# Nanobody substitutions at the interface with a PPC domain-containing protein

The target was a PPC domain-containing protein from Bdellovibrionota.

Target sequence: MMQVQKGEKGWSVRLDIDEPLFGSLEKIAFENNWKSGFIWGLGALKNCELGFYHLHQKTYDRKMFKDEAELLALTGNLAMLEGKPFFHLHAVLGGSDFKCFGGHLFMADVAVTCELFFSEQNIPASRVDNPIIGLKHLDFCGIK

Starting nanobody, numbered sequentially along the chain: EVQLVESGGGLVQAGGSLRLSCVASGITDRILRMAWYRQPPGNERDWVATIEGSTKIYADSVKGRFTVSRDNAKNTLYLQMNSLEPEDTATYYCWDQMNQIWGQGTLVTVSS

Here is the predicted structure of the unmutated complex.
């Protein structure tokens, strides 16, 4: 069962084996009223779906990596997307051959443990359409 | 173009059950992160349950009473709601994380 602890400078999170990464983070964000901030951590993941964005086509190449991998670095942010908390995460993973791979993270389950830190940002942040790049960008203007 | 259509809402007495469906069209993906949210009258939209791959996670208020499931062959997300309480009254929406879209919602009213 996951553990969440608020500290003086942010939140410490431990996710346990087989827990879904995004679903767990979204539950924590909803329960603790997280609206914006930064997240990072490490651990081990499995069932990772990674993406690479092709700007010209405005589409992602996506690939599922089922096997367990070391989560060498997870970085990202939280902002509001149409009234819900939205985590934008990227990951660097290491395989059993010690080669690294990574990308935009769409989905993952915890393979062993996942240890994260969240730093709340006291500035409103949201995701809004940017038609030039075909993605929703982080925006700091006019959020209520 | 992806569209989500919820159905199965209605009026039910407390203690009753309903099964909601969310049919997705235009989706070609194999593994999706989809969720149910609800908006009680006069309140904000609250998270209910998420299916991520084959893994399911629930808000504490519905755990043990609600079950989310997905039929990938039919591109359909389900929410089985049991032991309904008046506090479950809301418009229920499905959310597709990959395409960042909402459905139009289906109203559930639980009478005492």
């Amino acid at each position: 069962m996951m553990q969440v602890q608020k500290g003086e400078k942010g939140w410490s999170v431990r996710l346990d084996i087989d827990e879904p990464l995004f679903g767990s983070l979204e539950k924590i964000a909803f329960e603790n009223n997280w609206k914006s901030g930064f997240i990072w951590g490490l651990g081990a993941l499995k069932n990772c779906e990674l993406g690479f964005y092709h700007l010209h086509q405005k589409t992602y190449d996506r690939k599922m990596f089922k096997d367990e991998a070391e989560l060498l670095a997870l970085t990202g942010n939280l902002a509001m997307l149409e009234g819900k908390p939205f985590f934008h995460l990227h990951a660097v993973l290491g395989g059993s051959d010690f080669k690294c791979f990574g990308g935009h993270l769409f989905m993952a389950d915890v393979a062993v443990t996942c240890e994260l830190f969240f730093s709340e940002q006291n500035i409103p942040a949201s995701r809004v359409d940017n038609p030039i790049i075909g993605l929703k960008h982080l925006d700091f203007c006019g959020i209520k | 173009e992806v569209q989500l259509v919820e159905s199965g809402g209605g009026l039910v007495q407390a203690g009753g059950s309903l099964r909601l469906s969310c049919v997705a069209s235009g989706i070609t993906d194999r593994i999706l992160r989809m969720a149910w949210y609800r908006q009680p009258p006069g309140n904000e939209r609250d998270w209910v349950a998420t299916i991520e791959g084959s893994t399911k996670i629930y808000a504490d208020s519905v755990k043990g009473r609600f079950t989310v499931s997905r039929d990938n062959a039919k591109n359909t997300l389900y929410l089985q709601m049991n032991s309904l309480e008046p506090e479950d009254t809301a418009t229920y929406y499905c959310w597709d994380q990959m395409n960042q879209i909402w459905g139009q919602g289906t109203l559930v009213t639980v009478s005492s």

All structures and binding effects were predicted by computation, and none was measured experimentally.

## The CDR2 contact with target residues 20–23

Binding by the E52F variant was predicted to trail far behind that of the parent, here the starting design. In CDR2, E52 had rested against target P20 and M107 and formed a hydrogen bond to the backbone of target G23. The variant could not be placed reliably on the target. Phenylalanine is bulkier and its side chain cannot form that bond, either of which may have contributed.

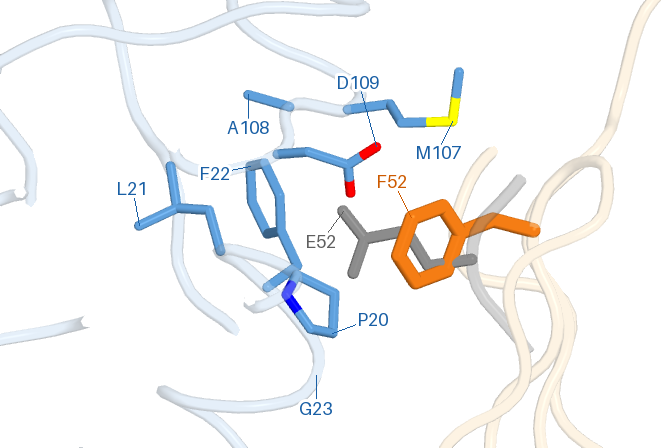
E52F near target P20, G23 and M107, with the old side chain in gray, the new one in orange and target residues in blue. The close-ups each come from a single predicted structure, whose polar contacts are dashed; a bond that most other predictions lack is treated as absent in the text.

Carrying E52D and W95V, the binder was predicted to bind worse than the parent. Aspartate kept the charge at position 52 but shortened its reach, while valine removed the CDR3 ring that had lain against target L81 and K84. No dependable model of the complex emerged, and the decline could not be assigned to either substitution.

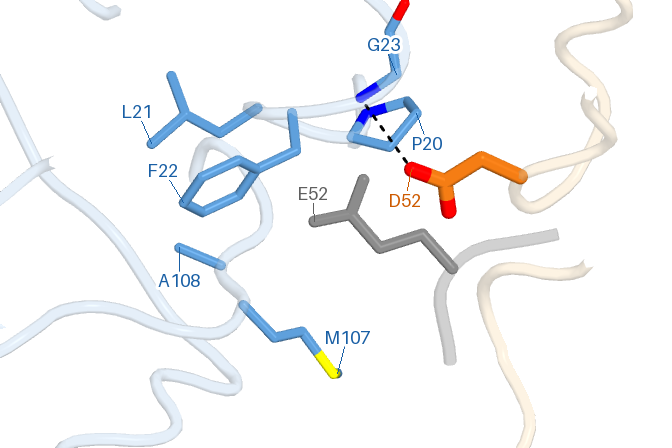
E52D beside target P20, F22, G23 and M107.

## CDR1 and the surface around target E26

For R33F with Q97E, computed affinity showed no clear departure from the parent, which was retained. In CDR1, R33 had contacted target F22 and formed a salt bridge with target E26. F33 gave up the bridge and lay against target F22 and M107. In CDR3, Q97 had only grazed target K84 and F86, whereas E97 paired with K84 and contacted F86 but approached the like charge of E26. Gains and losses may have offset each other.

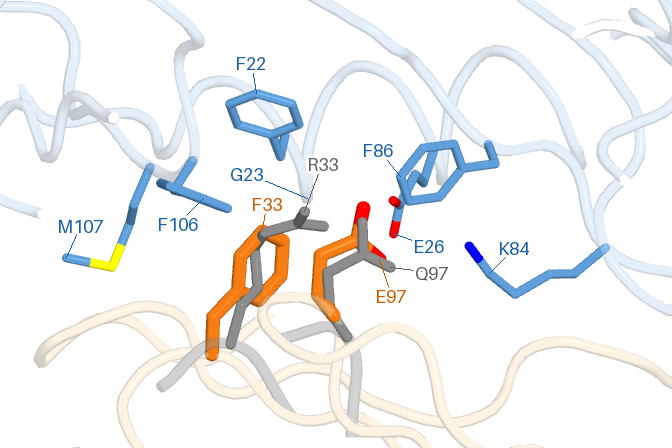
R33F and Q97E among target F22, E26, K84, F86 and M107.

The binder with I31G was expected to bind the target less avidly than the parent. I31, in CDR1, had made no persistent target contact, and the variant's placement was uncertain, so contacts did not explain the result. Glycine may have loosened the loop or removed internal support for it.

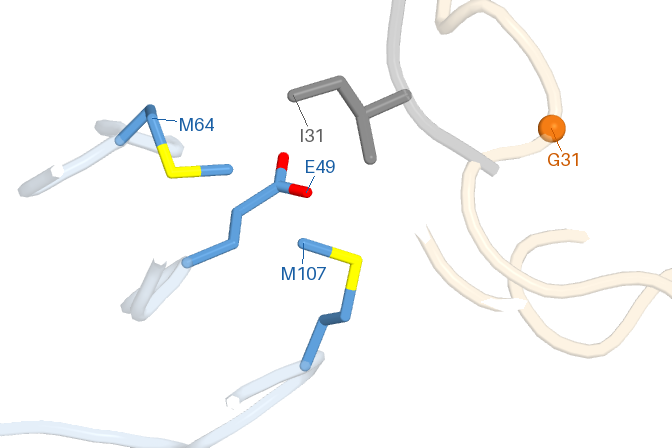
I31G, with the variant laid onto the parent's pose, near target E49, M64 and M107.

Predicted binding by the R33K variant fell far below that of the parent. Lysine preserved the positive charge that had paired with target E26, yet no reliable binding geometry was obtained. Charge alone thus appeared insufficient at this position, perhaps because lysine lacks the flat, branched end with which arginine could both lie against target F22 and reach E26.

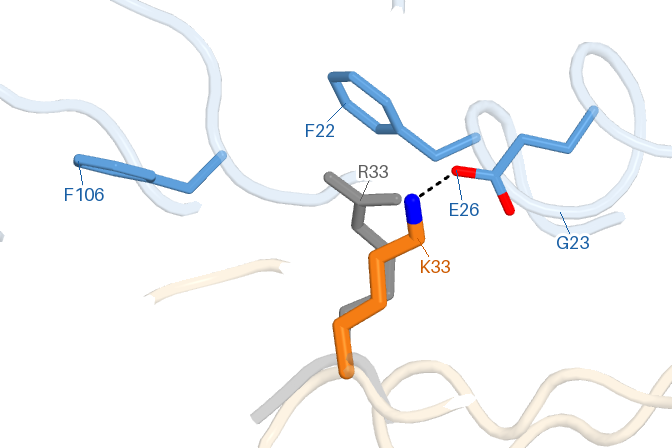
R33K beside target F22, E26 and F106.

## CDR2 and CDR1 near target D109 and R62

Carrying T55S and M98Q, the binder was predicted to bind far better than the parent, and this design became the new parent. In CDR2, S55 kept threonine's contact with target P20 and added a hydrogen bond to target D109. In CDR3, M98 had leaned on target R62, which Q98 scarcely reached. The smaller serine may have oriented its hydroxyl more freely toward the carboxylate, but neither substitution was examined alone.

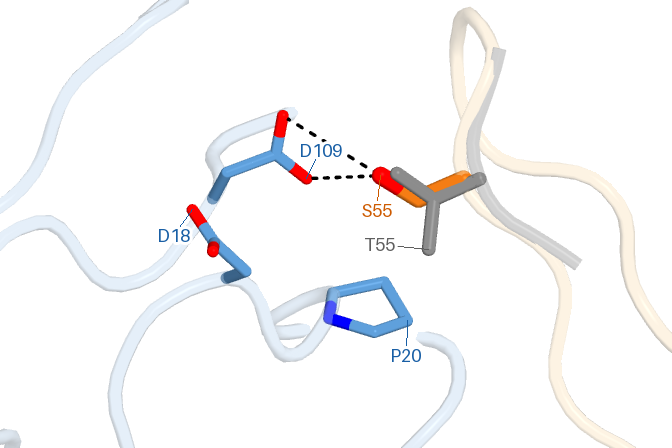
T55S with target D18, P20 and D109.

Modelled affinity declined from the parent when T50I and Y58F were introduced in CDR2. T50 had sat against target G23, whereas I50 only brushed G23 and E26. Y58 had hydrogen-bonded through its backbone to target K27, whereas F58 made no lasting contact. Binder L32 also lost contact with target E49, and the hydrogen bonds from E52 to the target A108 backbone and from S55 to target D109 disappeared. These scattered losses suggested a shifted interface, although the responsible substitution was not identified.

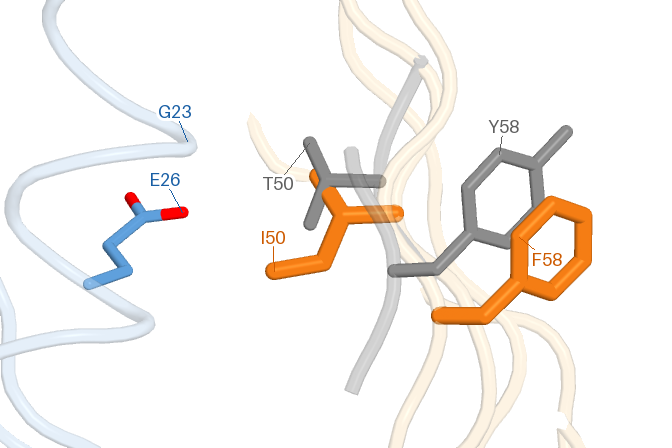
T50I and Y58F with target G23 and E26.

The binder with D29L was expected to bind far less avidly than the parent. D29, in CDR1, had made only marginal contact with target R62, and L29 had no steady partner. The bond between binder S55 and target D109 was lost as well. The local contacts hardly accounted for so large an effect; aspartate may have supplied longer-range attraction to R62 or helped shape the loop.

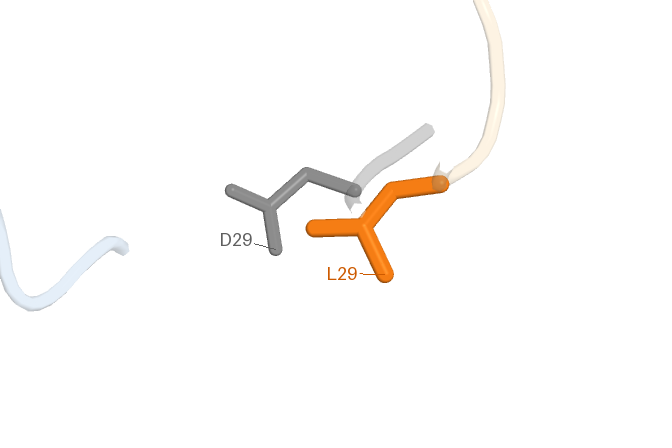
D29L, with the parent laid onto the variant's pose and no target residue close enough to be drawn.

Binding by the S55N variant was computed to be far weaker than that of the parent. Like serine, N55 touched target P20 and hydrogen-bonded to target D109, and it added a bond to the backbone of target D18. The contacts therefore did not explain the decline. The larger amide may have carried a cost in loop strain or desolvation that the extra bond did not repay.

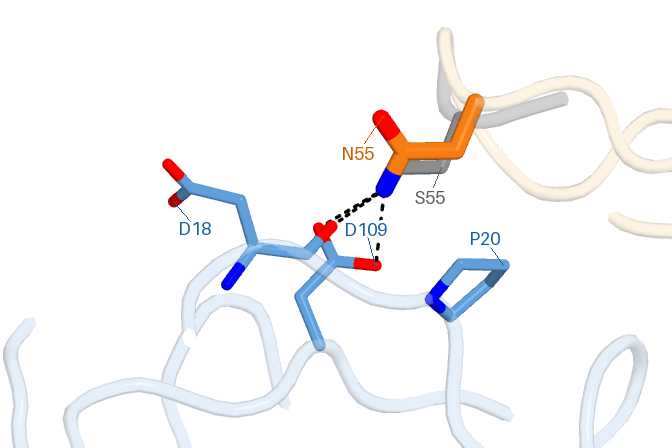
S55N beside target D18, P20 and D109.

## CDR1 near target F106 and E49

Carrying R33D and S55G, the binder was predicted to bind worse than the parent. R33 had contacted target F22, paired with E26 and, in this parent, hydrogen-bonded to the F106 backbone; D33 merely skimmed F106. G55 lost the bond to target D109 and most of the contact with P20. Binder Y37 and W47 gained contacts with target E26, while binder L32 parted from target E49. Either an acid placed near E26 or the missing serine hydroxyl could have caused the decline.

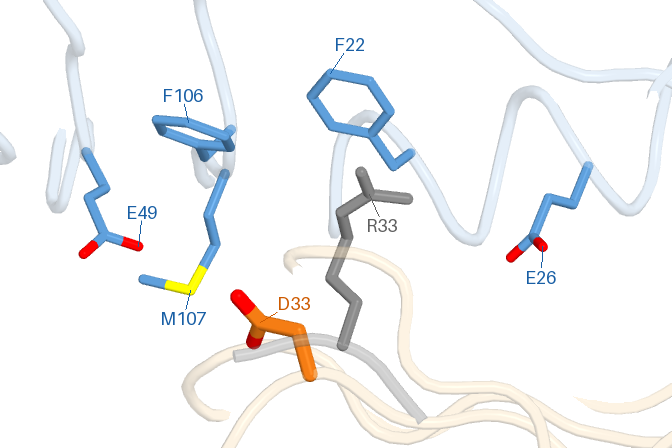
R33D among target F22, E26, E49, F106 and M107.

With R30Y and G53S, computed affinity dropped steeply from that of the parent. In CDR1, R30 had formed a salt bridge with target E49, whereas Y30 found no stable contact. In CDR2, S53 lay against target M107, which glycine had hardly touched. Loss of the charge pair was a plausible cause, although serine might also have disturbed a turn that needed glycine's flexibility.

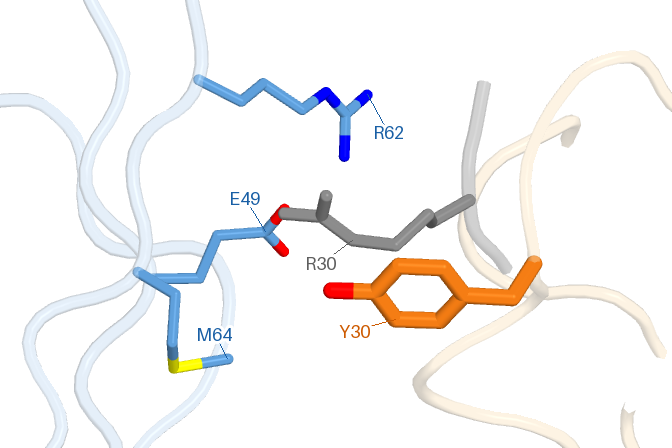
R30Y near target E49, R62 and M64.

## CDR3 and CDR2 along the target helix

The binder with Q97N was expected to bind more avidly than the parent, and the substitution was carried forward. Q97 had hydrogen-bonded to target E26 and rested on target F86, whereas the shorter N97 only lightly touched E26, K84 and F86. Elsewhere, binder L32 gained contact with target R62 and binder W95 with target E82, and the hydrogen bond from binder W102 moved to the E82 backbone. Since direct contacts diminished, the benefit may have come from letting other residues settle against the target.

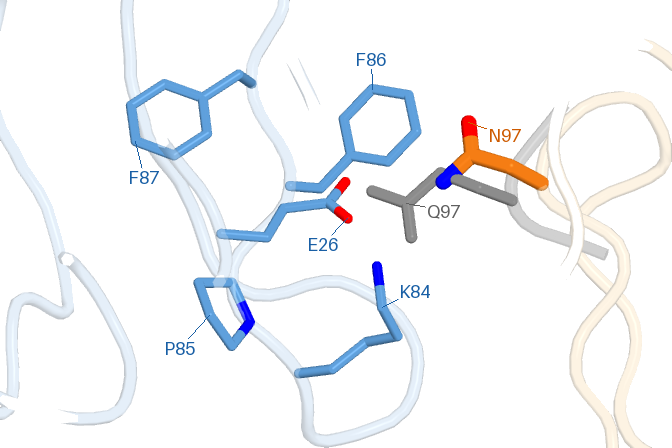
Q97N with target E26, K84 and F86.

Predicted binding by the I57V variant resembled that of the parent, and the substitution was not kept. I57, in CDR2, had covered target P20, G23, S24 and K27, and valine retained all but S24. Binder T50 gained a hydrogen bond to target E26, while binder W95 lost contact with target E82. A smaller branched hydrophobic side chain appeared adequate for this face of the helix.

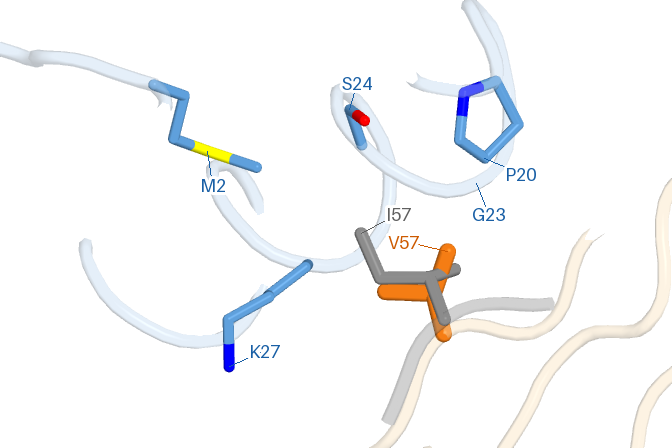
I57V beside target P20, G23, S24 and K27.

Carrying I57P, the binder was predicted to bind far worse than the parent. Isoleucine's contacts along the helix could not be compared with new ones, because the variant had no trustworthy bound orientation. Given that valine was tolerated, the likelier problem was proline's constrained backbone and missing amide hydrogen, which may have distorted CDR2.

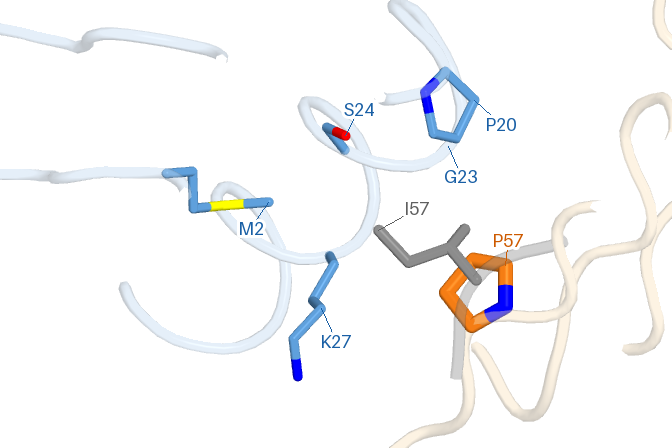
I57P near target P20, G23, S24 and K27.

## The hydrophobic surfaces at target M107 and F86

Modelled affinity improved over the parent with R33V, and this design became the parent. Valine gave up arginine's interactions with target F22, E26 and F106 and lay against target M107. In the binder framework, Y37 gained a hydrogen bond to target E26 and W47 came into contact with it. Binder D29 also settled against target R62, while binder Q100 lost contact with target K136.

A compact nonpolar residue probably suited M107 while leaving E26 accessible to the framework. The same framework contacts had appeared with R33D and S55G, where predicted binding fell, so they did not by themselves ensure a gain.

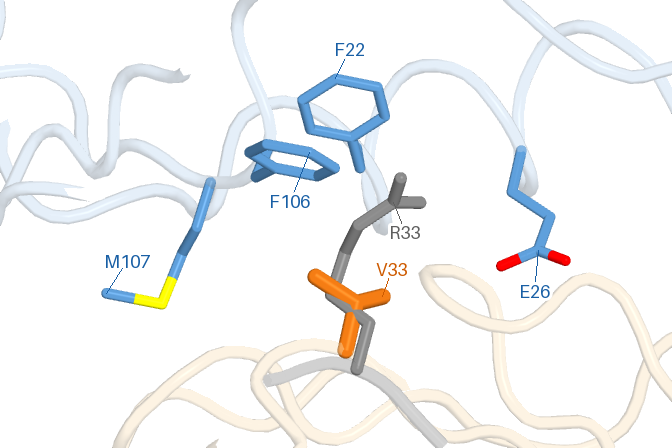
R33V among target F22, E26, F106 and M107.

The binder with Q100V was expected to bind about as avidly as the parent, which remained unchanged. In CDR3, V100 kept glutamine's contacts with target L81 and F86 and also reached target K136. However, binder T50 lost its hydrogen bond to target E26, and binder N97 no longer rested on F86. Greater hydrophobicity at this position brought no evident net benefit.

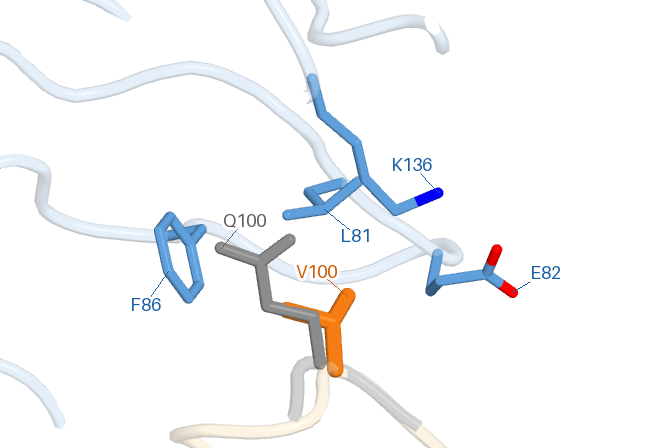
Q100V beside target L81, F86 and K136.

## The interface as a whole

The best design combined R33V, T55S, Q97N and M98Q and was predicted to bind far better than the starting nanobody, with a confidently modelled interface.

Final sequence: EVQLVESGGGLVQAGGSLRLSCVASGITDRILVMAWYRQPPGNERDWVATIEGSSKIYADSVKGRFTVSRDNAKNTLYLQMNSLEPEDTATYYCWDNQNQIWGQGTLVTVSS

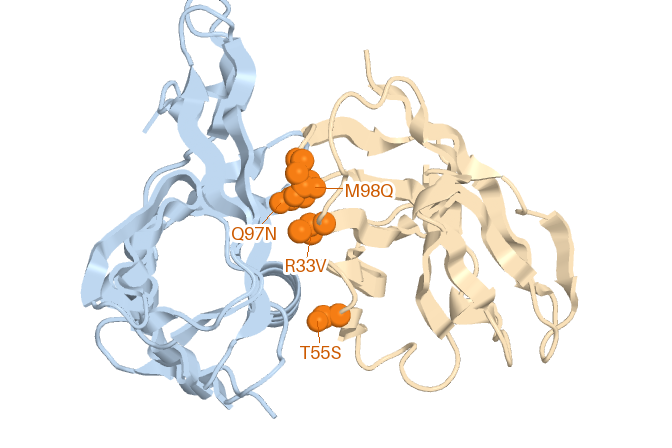
The whole final complex, with the target in pale blue, the binder in pale orange and side chains that differ from the start as orange spheres.

The predictions favored a binder that held the start of the target helix through CDR2. This involved glutamate at 52 to reach the backbone of target F22, G23 and A108, a small serine at 55 to bond with target D109, and isoleucine or valine at 57 against the helix. Binder Y37, W47 and T50 engaged target E26, while binder D60 and the Y58 backbone held target K27.

In CDR1, the favored arrangement paired D29 with target R62 and R30 with target E49, and placed nonpolar L32 and V33 against target M107. On the CDR3 side, aromatic W95 and framework W102 met target E82 and K84. Asparagine was preferred to glutamine at 97, Q98 lay against target F106, and position 100 accepted glutamine or valine.

The predictions argued against phenylalanine at 52, asparagine at 55, proline at 57, leucine at 29, glycine at 31 and lysine at 33. Evidence against replacing binder R30, T50, G53, Y58 or W95 was less direct, because it came from paired substitutions. Overall, they favored compact side chains at 33, 55 and 97, where fit appeared to matter more than an additional hydrogen bond or salt bridge.